Tuning a nanobody against a YdhG-like protein

The target is a YdhG-like domain-containing protein from a Clostridiales bacterium. Its binding site here combines a patch of beta strands with neighboring loops, one of which presents a tryptophan.

The target sequence is: MEEKKKLETIDEYIAEYPAELQVKMQELREFIKKCAPEATERISWGMPTFYIQGNLVHFAMNKGYIGLYPGESGVSVFIDDLADYTTTKGSIHLPLNKSMPYDLIKRIVEYRVDENKKIAQERLEKKKNKKK

The binder is a 124-residue nanobody that starts as: QVQLQESGGGLVQAGGSLRLSCATSTHLSGLIIMAWFRQAPGKEREFVAVLLLGPLYTDYANSVKNRFTISRDNAKNTVYLQMNSLKPEDTAVYYCAAFDYLVDEEDLEKYANWGQGTQVTVSS

Folding the sequences together gives this model.
């Protein structure tokens, strides 16, 4: 097997899929950007990733669904709202044959933005206390 | 907490092959990340290979790229590391790690619950 080229951008990741899947992924990508306009884009774990003071959310194409990876809390806090979806401790399966639950995705992403900011502030306060 | 058992190590001549196994206490469907690390005497533990169990993704340390292959057998709850074209510098204790959540790449070693490891010795 020859050397496999590493994907470095979300554009590169999406480009490897058929056109109809590209449309779906671009729609999700742009929606997350709207929910978290301060976040930057990167590739982490080979997946499209949004970052703000830590990894915020990843997504990836799977067979028959887009996996959303909003962190453990992004699943557990919203578990009642996710009753119609397959989940694991750290993932939500968004079937390609269902409409995307954008209102729920918005709430999850916004929760995670607030959580990342809170964690970052807590780390800063701990550093100040250690210096004392 | 996922419990791990590494096996398949041993003594092999340079240029030879070994296949390591990492058996898990949890069905692979409940896991997201499986990884291999190694530690040579007097050195820090270093990354070798990783496999994501949801989306298809693998990655390798440059030093083992194209020689080592990570794979899985869901029926046996086991992940493998096929090591070909072994060199004396591959001599180390090899450890597997597993996560049921998506830890940040930089934190993988820090938060791993290490198995016992399996010794690989490559003679020149």
């Amino acid at each position: 097997m020859e050397e496999k080229k590493k994907l470095e951008t979300i554009d590169e990741y999406i480009a490897e899929y058929p056109a109809e899947l590209q449309v779906k992924m671009q729609e999700l990508r742009e929606f997350i950007k709207k929910c978290a306009p301060e976040a930057t884009e990167r590739i982490s774990w080979g997946m499209p990733t949004f970052y703000i003071q830590g990894n915020l959310v990843h997504f990836a194409m799977n067979k028959g669904y887009i996996g959303l990876y909003p962190g453990e809390s992004g699943v557990s806090v919203f578990i009642d709202d996710l009753a119609d979806y397959t989940t694991t401790k750290g993932s939500i399966h968004l079937p390609l044959n269902k409409s995307m639950p954008y209102d729920l995705i918005k709430r999850i992403v916004e929760y995670r933005v607030d959580e990342n900011k809170k964690i970052a502030q807590e780390r800063l306060e701990k550093k100040k206390n250690k210096k004392k | 907490q996922v419990q791990l058992q590494e096996s398949g190590g041993g003594l092999v001549q340079a240029g030879g092959s070994l296949r390591l196994s990492c058996a898990t206490s949890t069905h692979l469907s409940g896991l997201i990340i499986m990884a291999w690390f190694r530690q040579a005497p007097g050195k820090e533990r270093e990354f070798v290979a990783v496999l994501l169990l949801g989306p298809l993704y693998t990655d390798y340390a440059n030093s083992v790229k194209n020689r080592f292959t990570i794979s899985r057998d869901n029926a046996k709850n086991t992940v493998y590391l096929q090591m070909n074209s072994l060199k004396p510098e591959d001599t180390a204790v090899y450890y597997c790690a597993a996560f049921d959540y998506l830890v940040d790449e930089e934190d993988l070693e820090k938060y791993a619950n290490w198995g016992q490891g399996t010794q690989v010795t490559v003679s020149s």

Numbering runs sequentially along each chain and follows no antibody scheme. At the start, target Trp45 is surrounded by all three of the nanobody's binding loops: Ile33 from CDR1, Val50, Leu52 and Tyr57 from CDR2, and Leu102, Glu105 and Leu108 from CDR3. Binder Pro55 rests against the strands, while binder Asp100 and Asp104 reach target Lys89 and Asn55, respectively.

All structures and binding outcomes here are computed, and none is measured. Each mutant is compared with the parent sequence, meaning the best design so far, and only a mutation that improves on it is carried forward.

Is the p.Ile33Lys mutant a stronger binder? No, it is predicted to bind about as well. In CDR1, lysine lies against target Trp45 as isoleucine does, presumably using the hydrocarbon part of its side chain. CDR3 gains contacts with target Lys89 and Gly90, while binder Pro55 loses some packing and binder Glu105 loses its hydrogen bond to the Trp45 backbone. These shifts may cancel out.

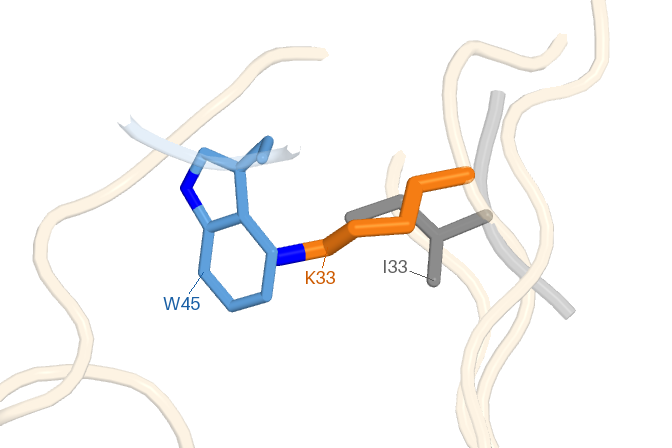
The p.Ile33Lys mutation beside target Trp45, with the old side chain in gray, the new one in orange and the target in blue. Dashes in these pictures mark polar contacts in a single prediction; the description keeps to bonds found in a majority of the models.

Does p.Glu105Asn improve on the parent sequence? No, predicted binding declines. This CDR3 glutamate touches target Ser44 and Trp45 and hydrogen bonds to the tryptophan's backbone. Asparagine still touches and hydrogen bonds to Trp45, but no longer reaches Ser44. The shorter, neutral side chain may fit this loop less well.

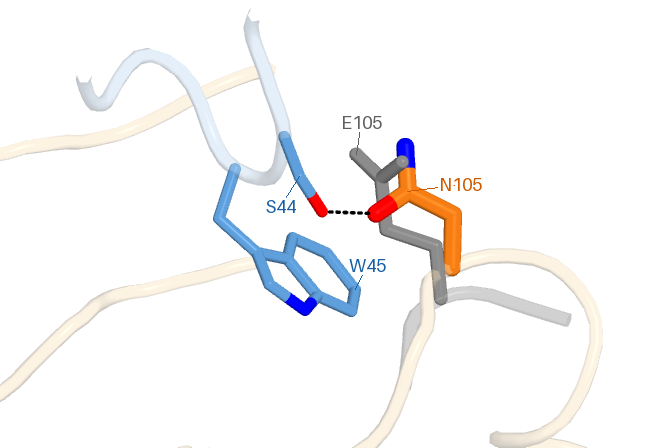
The p.Glu105Asn mutation with target Ser44 and Trp45.

How does p.Tyr57Phe alter the interaction? It leaves the modelled interaction essentially unchanged. Either ring at this CDR2 position sits against target Trp45 and Gly46, which suggests that the tyrosine hydroxyl contributes little.

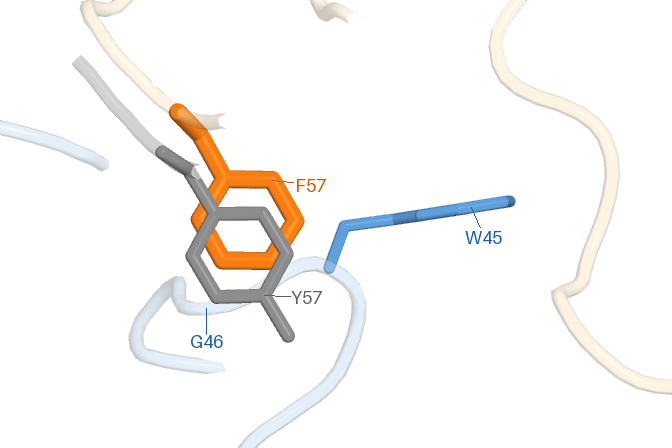
The p.Tyr57Phe mutation with target Trp45 and Gly46.

What does p.Asp100Trp do for binding? It improves it in the prediction, and Trp100 joins the parent sequence. The CDR3 aspartate forms a salt bridge with target Lys89. Tryptophan gives that up but stays against the lysine, while binder Pro55 loses touch with target Tyr69. A broad aromatic ring can cover a lysine's long side chain, and that may be worth more than a charge pair competing with water.

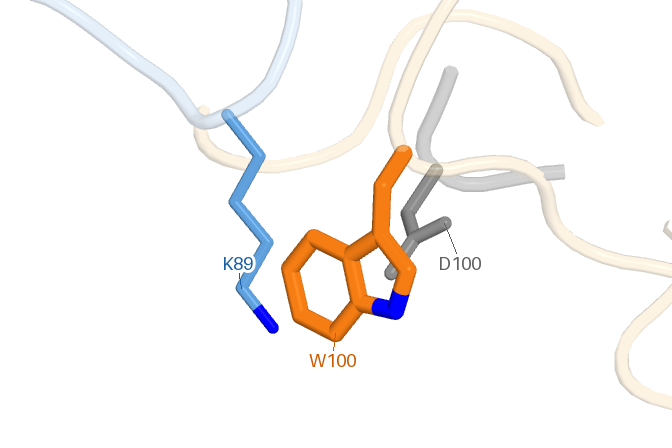
The p.Asp100Trp mutation with target Lys89.

Where does p.Pro55Arg stand relative to the parent sequence? Behind it in predicted binding. In CDR2, proline nestles against target Ala60. Arginine instead touches target Met47 and hydrogen bonds to Asn62 and the Met61 backbone. Elsewhere, binder Glu105 gains a hydrogen bond to target Ser44, and binder Leu102 parts from Met47. The new bonds apparently fail to repay the lost packing or the loss of proline's rigidity.

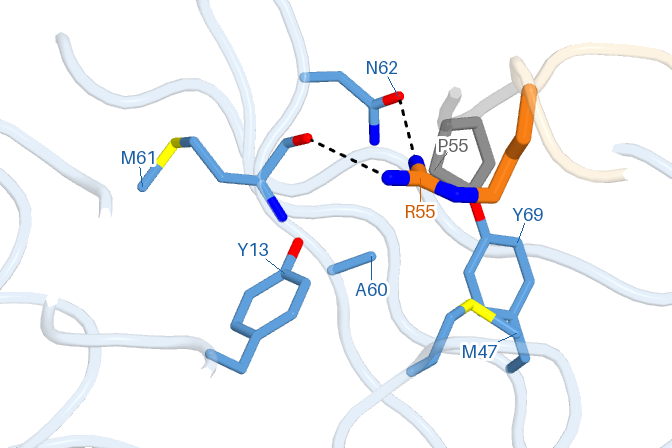
The p.Pro55Arg mutation with target residues including Met47, Ala60, Met61 and Asn62.

Does p.Glu106Asp make a stronger binder? No, it is expected to bind about as well. Neither acid at this CDR3 position keeps a lasting contact with the target. Binder Pro55 regains target Tyr69, and binder Lys65 comes near the like-charged target Lys6, with no evident net effect.

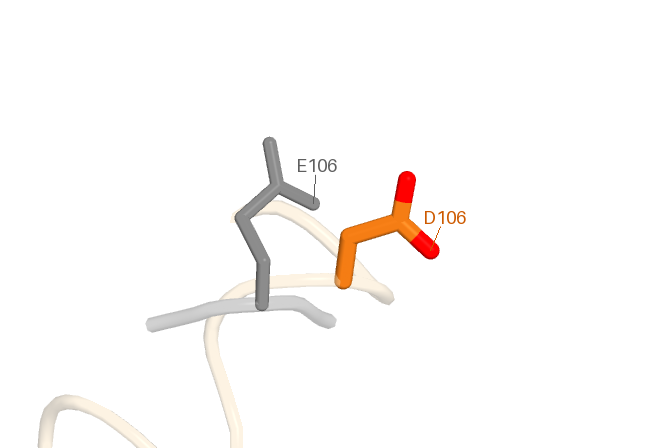
The p.Glu106Asp mutation, with no target residue near enough to be drawn.

Compared with the parent sequence, does p.Val103Trp improve binding? No, computed binding falls. This CDR3 residue hydrogen bonds to target Trp45 through its own backbone, and the bond survives the mutation. The contacts do not explain the decline, though the loop may have trouble accommodating so large a ring.

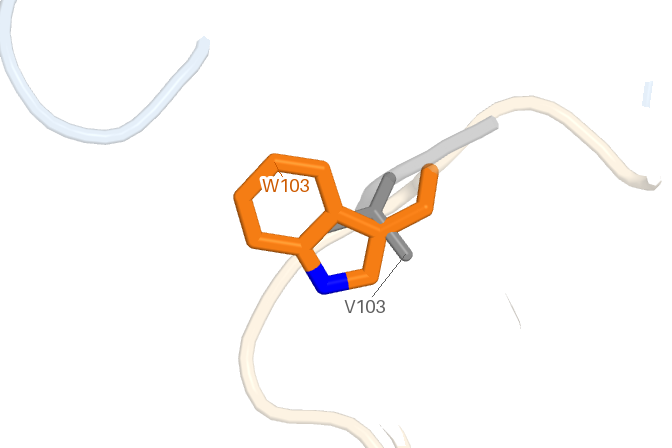
The p.Val103Trp mutation, with no target residue within drawing range.

How does p.Val50Met change the interaction? The predicted interaction is enhanced, and Met50 is carried forward alongside Trp100. Both side chains reach target Trp45 from CDR2, but the longer, more flexible methionine may fill the space beside the ring better. A salt bridge also appears between binder Asp107 and target Arg123, so some of the benefit could be indirect.

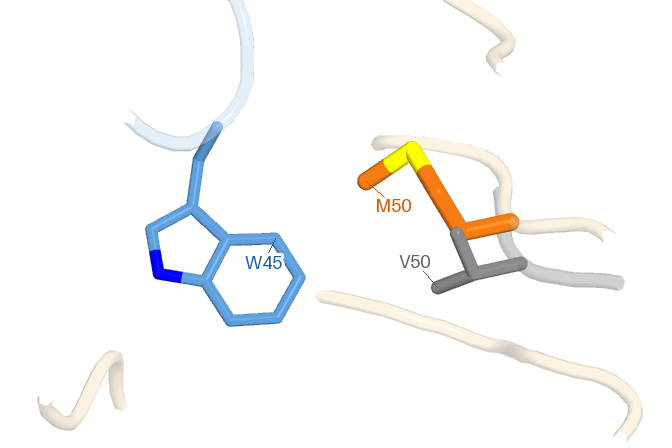
The p.Val50Met mutation with target Trp45.

What about p.Tyr101Phe and binding? There is no appreciable predicted effect. Phenylalanine preserves this CDR3 tyrosine's contact with target Glu72, so the hydroxyl seems dispensable. Binder Ile32 slips away from target Gly90, and binder Glu105 from target Trp45, at no apparent cost.

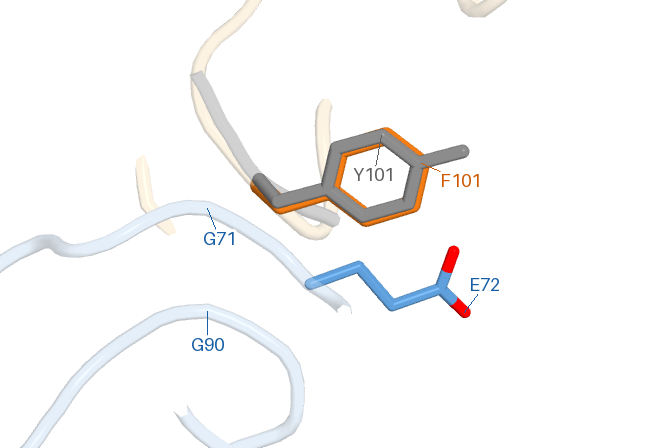
The p.Tyr101Phe mutation with target Gly71, Glu72 and Gly90.

Where does the p.Asp104Ser mutant stand? Its modelled binding trails the parent sequence. The CDR3 aspartate fits against target Gly54 and Asn55, hydrogen bonding to both the backbone and the side chain of Asn55. Serine holds no stable contact, probably because it is too short to span the gap. Binder Tyr57 and Glu105 also lose their packing against target Trp45.

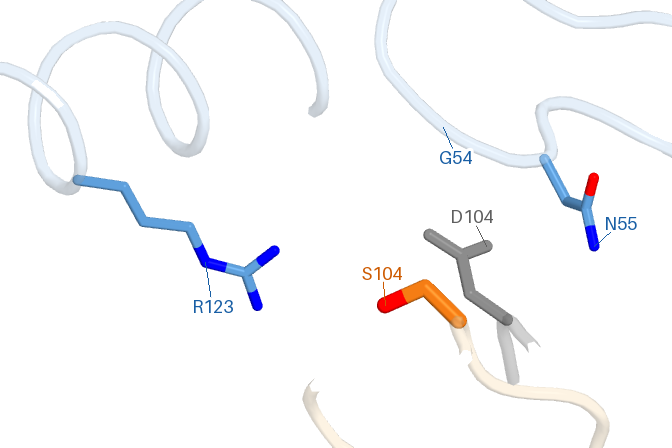
The p.Asp104Ser mutation with target Gly54, Asn55 and Arg123.

Is the nanobody a stronger binder with p.Gly30Asp? No, its predicted binding is about the same. Glycine and aspartate alike only graze target Thr88 from CDR1, so the added side chain seems to find little to hold. A salt bridge from binder Lys65 to target Glu3 disappears without a clear penalty.

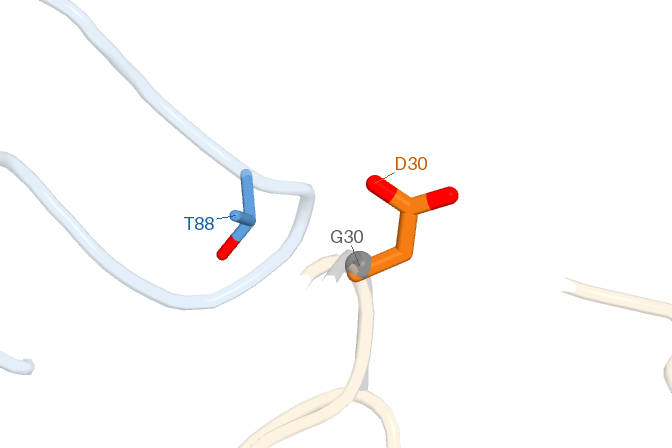
The p.Gly30Asp mutation with target Thr88.

Does binding improve over the parent sequence with p.Tyr101Ser? No, it is predicted to decline sharply. Serine replaces the ring's packing against target Glu72 with a hydrogen bond to that residue's backbone. Since phenylalanine is tolerated here, the aromatic ring is probably what matters, whether as a contact surface or as a support for CDR3.

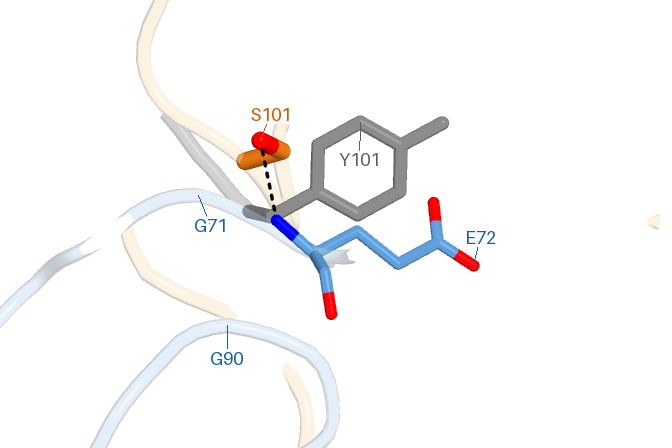
The p.Tyr101Ser mutation with target Gly71, Glu72 and Gly90.

How does p.Pro55Phe affect the interaction? The modelled interaction is greatly diminished. In the current parent sequence, proline touches target Ala60 and Asn62. Phenylalanine keeps both and adds target Tyr69, while the salt bridge from binder Lys65 to target Glu3 is lost. Touching more of the target need not help, perhaps because replacing proline unsettles CDR2.

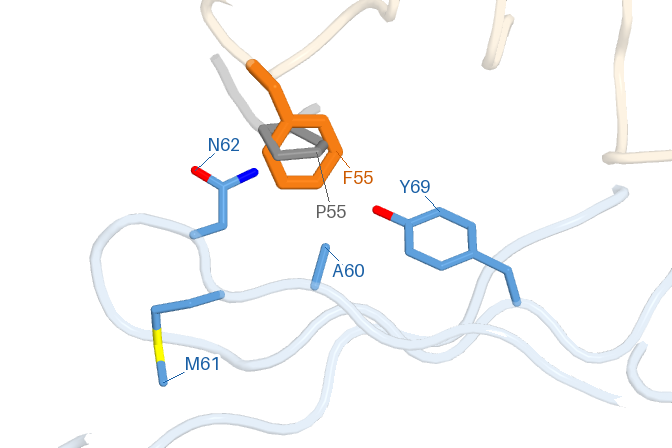
The p.Pro55Phe mutation with target Ala60, Met61, Asn62 and Tyr69.

And what does p.Pro55Val do to binding? It impairs it severely in the prediction. Valine retains the contacts with target Ala60 and Asn62. The binder's Gly54 backbone gains a hydrogen bond to Asn62, and its Glu106 pairs with target Arg123, while its Lys65 separates from target Glu3. With charged, aromatic and small aliphatic replacements all faring worse, the likeliest explanation is that the loop depends on the backbone restraint of proline's ring.

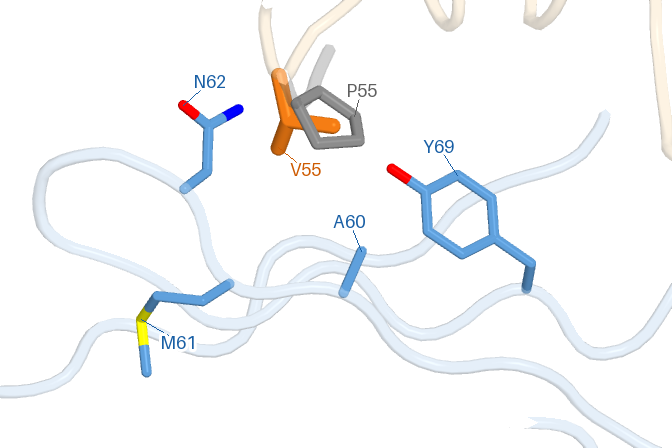
The p.Pro55Val mutation with target Ala60, Met61, Asn62 and Tyr69.

Where does p.Ile33Met place against the parent sequence? Ahead in predicted binding, so Met33 is kept with Met50 and Trp100. Like isoleucine, methionine meets target Trp45, and the only contact change is the loss of the bridge from binder Lys65 to target Glu3. The contacts alone do not explain the gain. A flexible, nonpolar chain may mold to the ring better than branched isoleucine, without the charge that lysine brings.

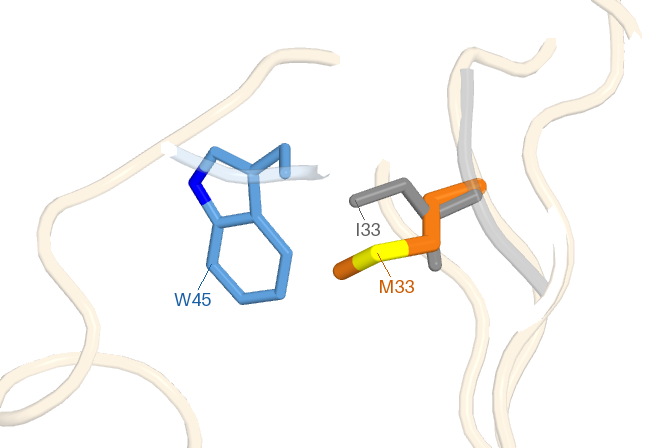
The p.Ile33Met mutation with target Trp45.

Is the p.Asp104Asn mutant a tighter binder? No, it is computed to bind about equally. Asparagine keeps the hydrogen bond to the backbone of target Asn55 but loses aspartate's other contacts, and binder Glu105 picks up a hydrogen bond to Asn55. Set beside the serine result, this suggests that reaching the target backbone matters more than carrying a negative charge.

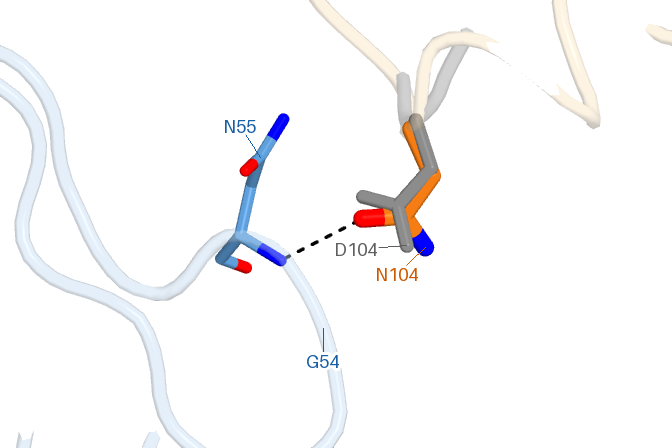
The p.Asp104Asn mutation with target Gly54 and Asn55.

Does p.Leu56Phe bind better than the parent sequence? No, predicted binding is on a par. Although this CDR2 position lies between binder Pro55 and Tyr57, neither side chain engages the target consistently, so the larger ring probably has nothing to add.

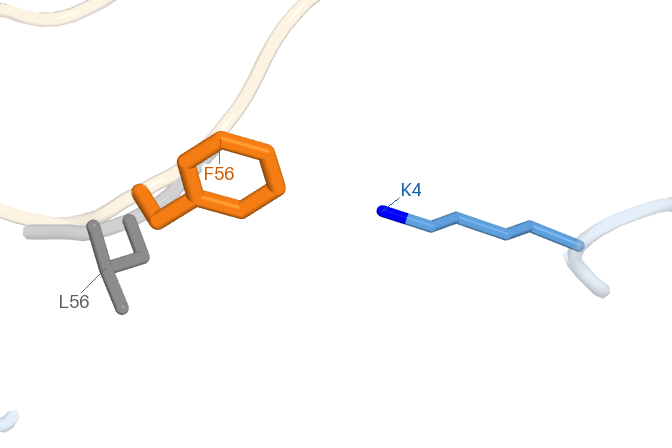
The p.Leu56Phe mutation with target Lys4.

How does p.Asp107Tyr alter the interaction? It leaves the predicted strength much as it is. The CDR3 aspartate forms a salt bridge with target Arg123, whereas tyrosine lies against the arginine and hydrogen bonds to it. The two ways of holding that residue appear roughly equivalent, and Asp107 stays.

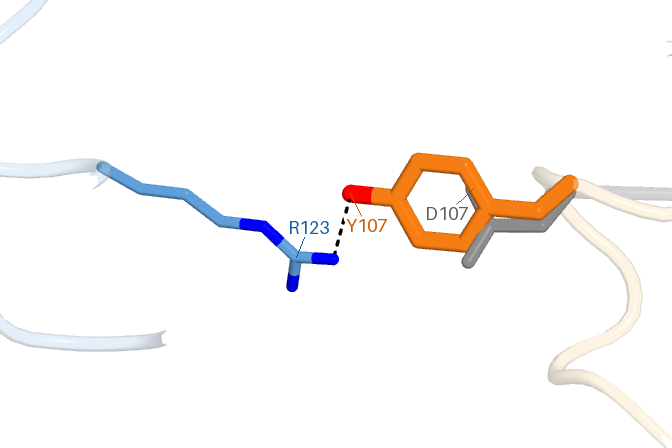
The p.Asp107Tyr mutation with target Arg123.

The best design overall carries p.Ile33Met, p.Val50Met and p.Asp100Trp. It is predicted to bind far better than the starting nanobody, and its interface is modelled with confidence.

Its sequence is: QVQLQESGGGLVQAGGSLRLSCATSTHLSGLIMMAWFRQAPGKEREFVAMLLLGPLYTDYANSVKNRFTISRDNAKNTVYLQMNSLKPEDTAVYYCAAFWYLVDEEDLEKYANWGQGTQVTVSS

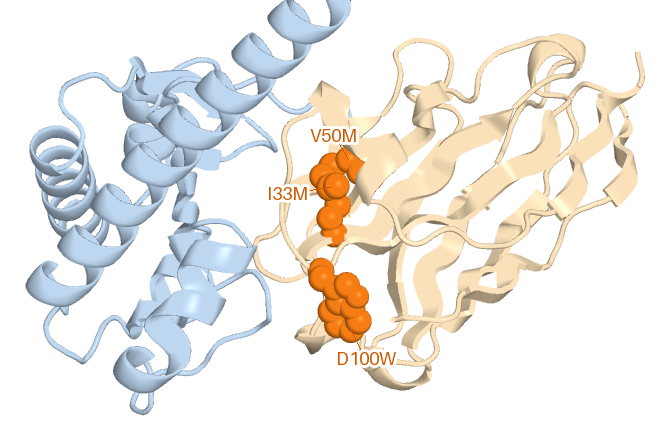
The whole final complex, with the target in pale blue, the binder in pale orange and the side chains that differ from the start as orange spheres.

What the predictions favor against this target is, first, a largely nonpolar cradle for its Trp45. In the final design, binder Met33, Tyr57, Leu102, Glu105 and Leu108 surround that residue, and the Val103 backbone hydrogen bonds to it. Methionine is preferred to the original branched residues at binder positions 33 and 50, although Met50 has no steady target contact in the final model and may act as support. Position 57 accepts tyrosine or phenylalanine.

Around that center, the predictions favor a binder with proline at 55 against the target's strands, tryptophan at 100 against target Lys89, an aromatic ring at 101 against target Glu72, and aspartate or asparagine at 104 to reach the backbone of target Asn55. Either aspartate or tyrosine at 107 suits target Arg123, and the mutations tried at binder positions 30, 56 and 106 make little difference.

The changes to avoid in the binder are replacing Pro55, shrinking 101 or 104 to serine, shortening Glu105 to asparagine and enlarging Val103 to tryptophan. In these models, an extra hydrogen bond is a poor trade for the proline at 55 or the aromatic ring at 101.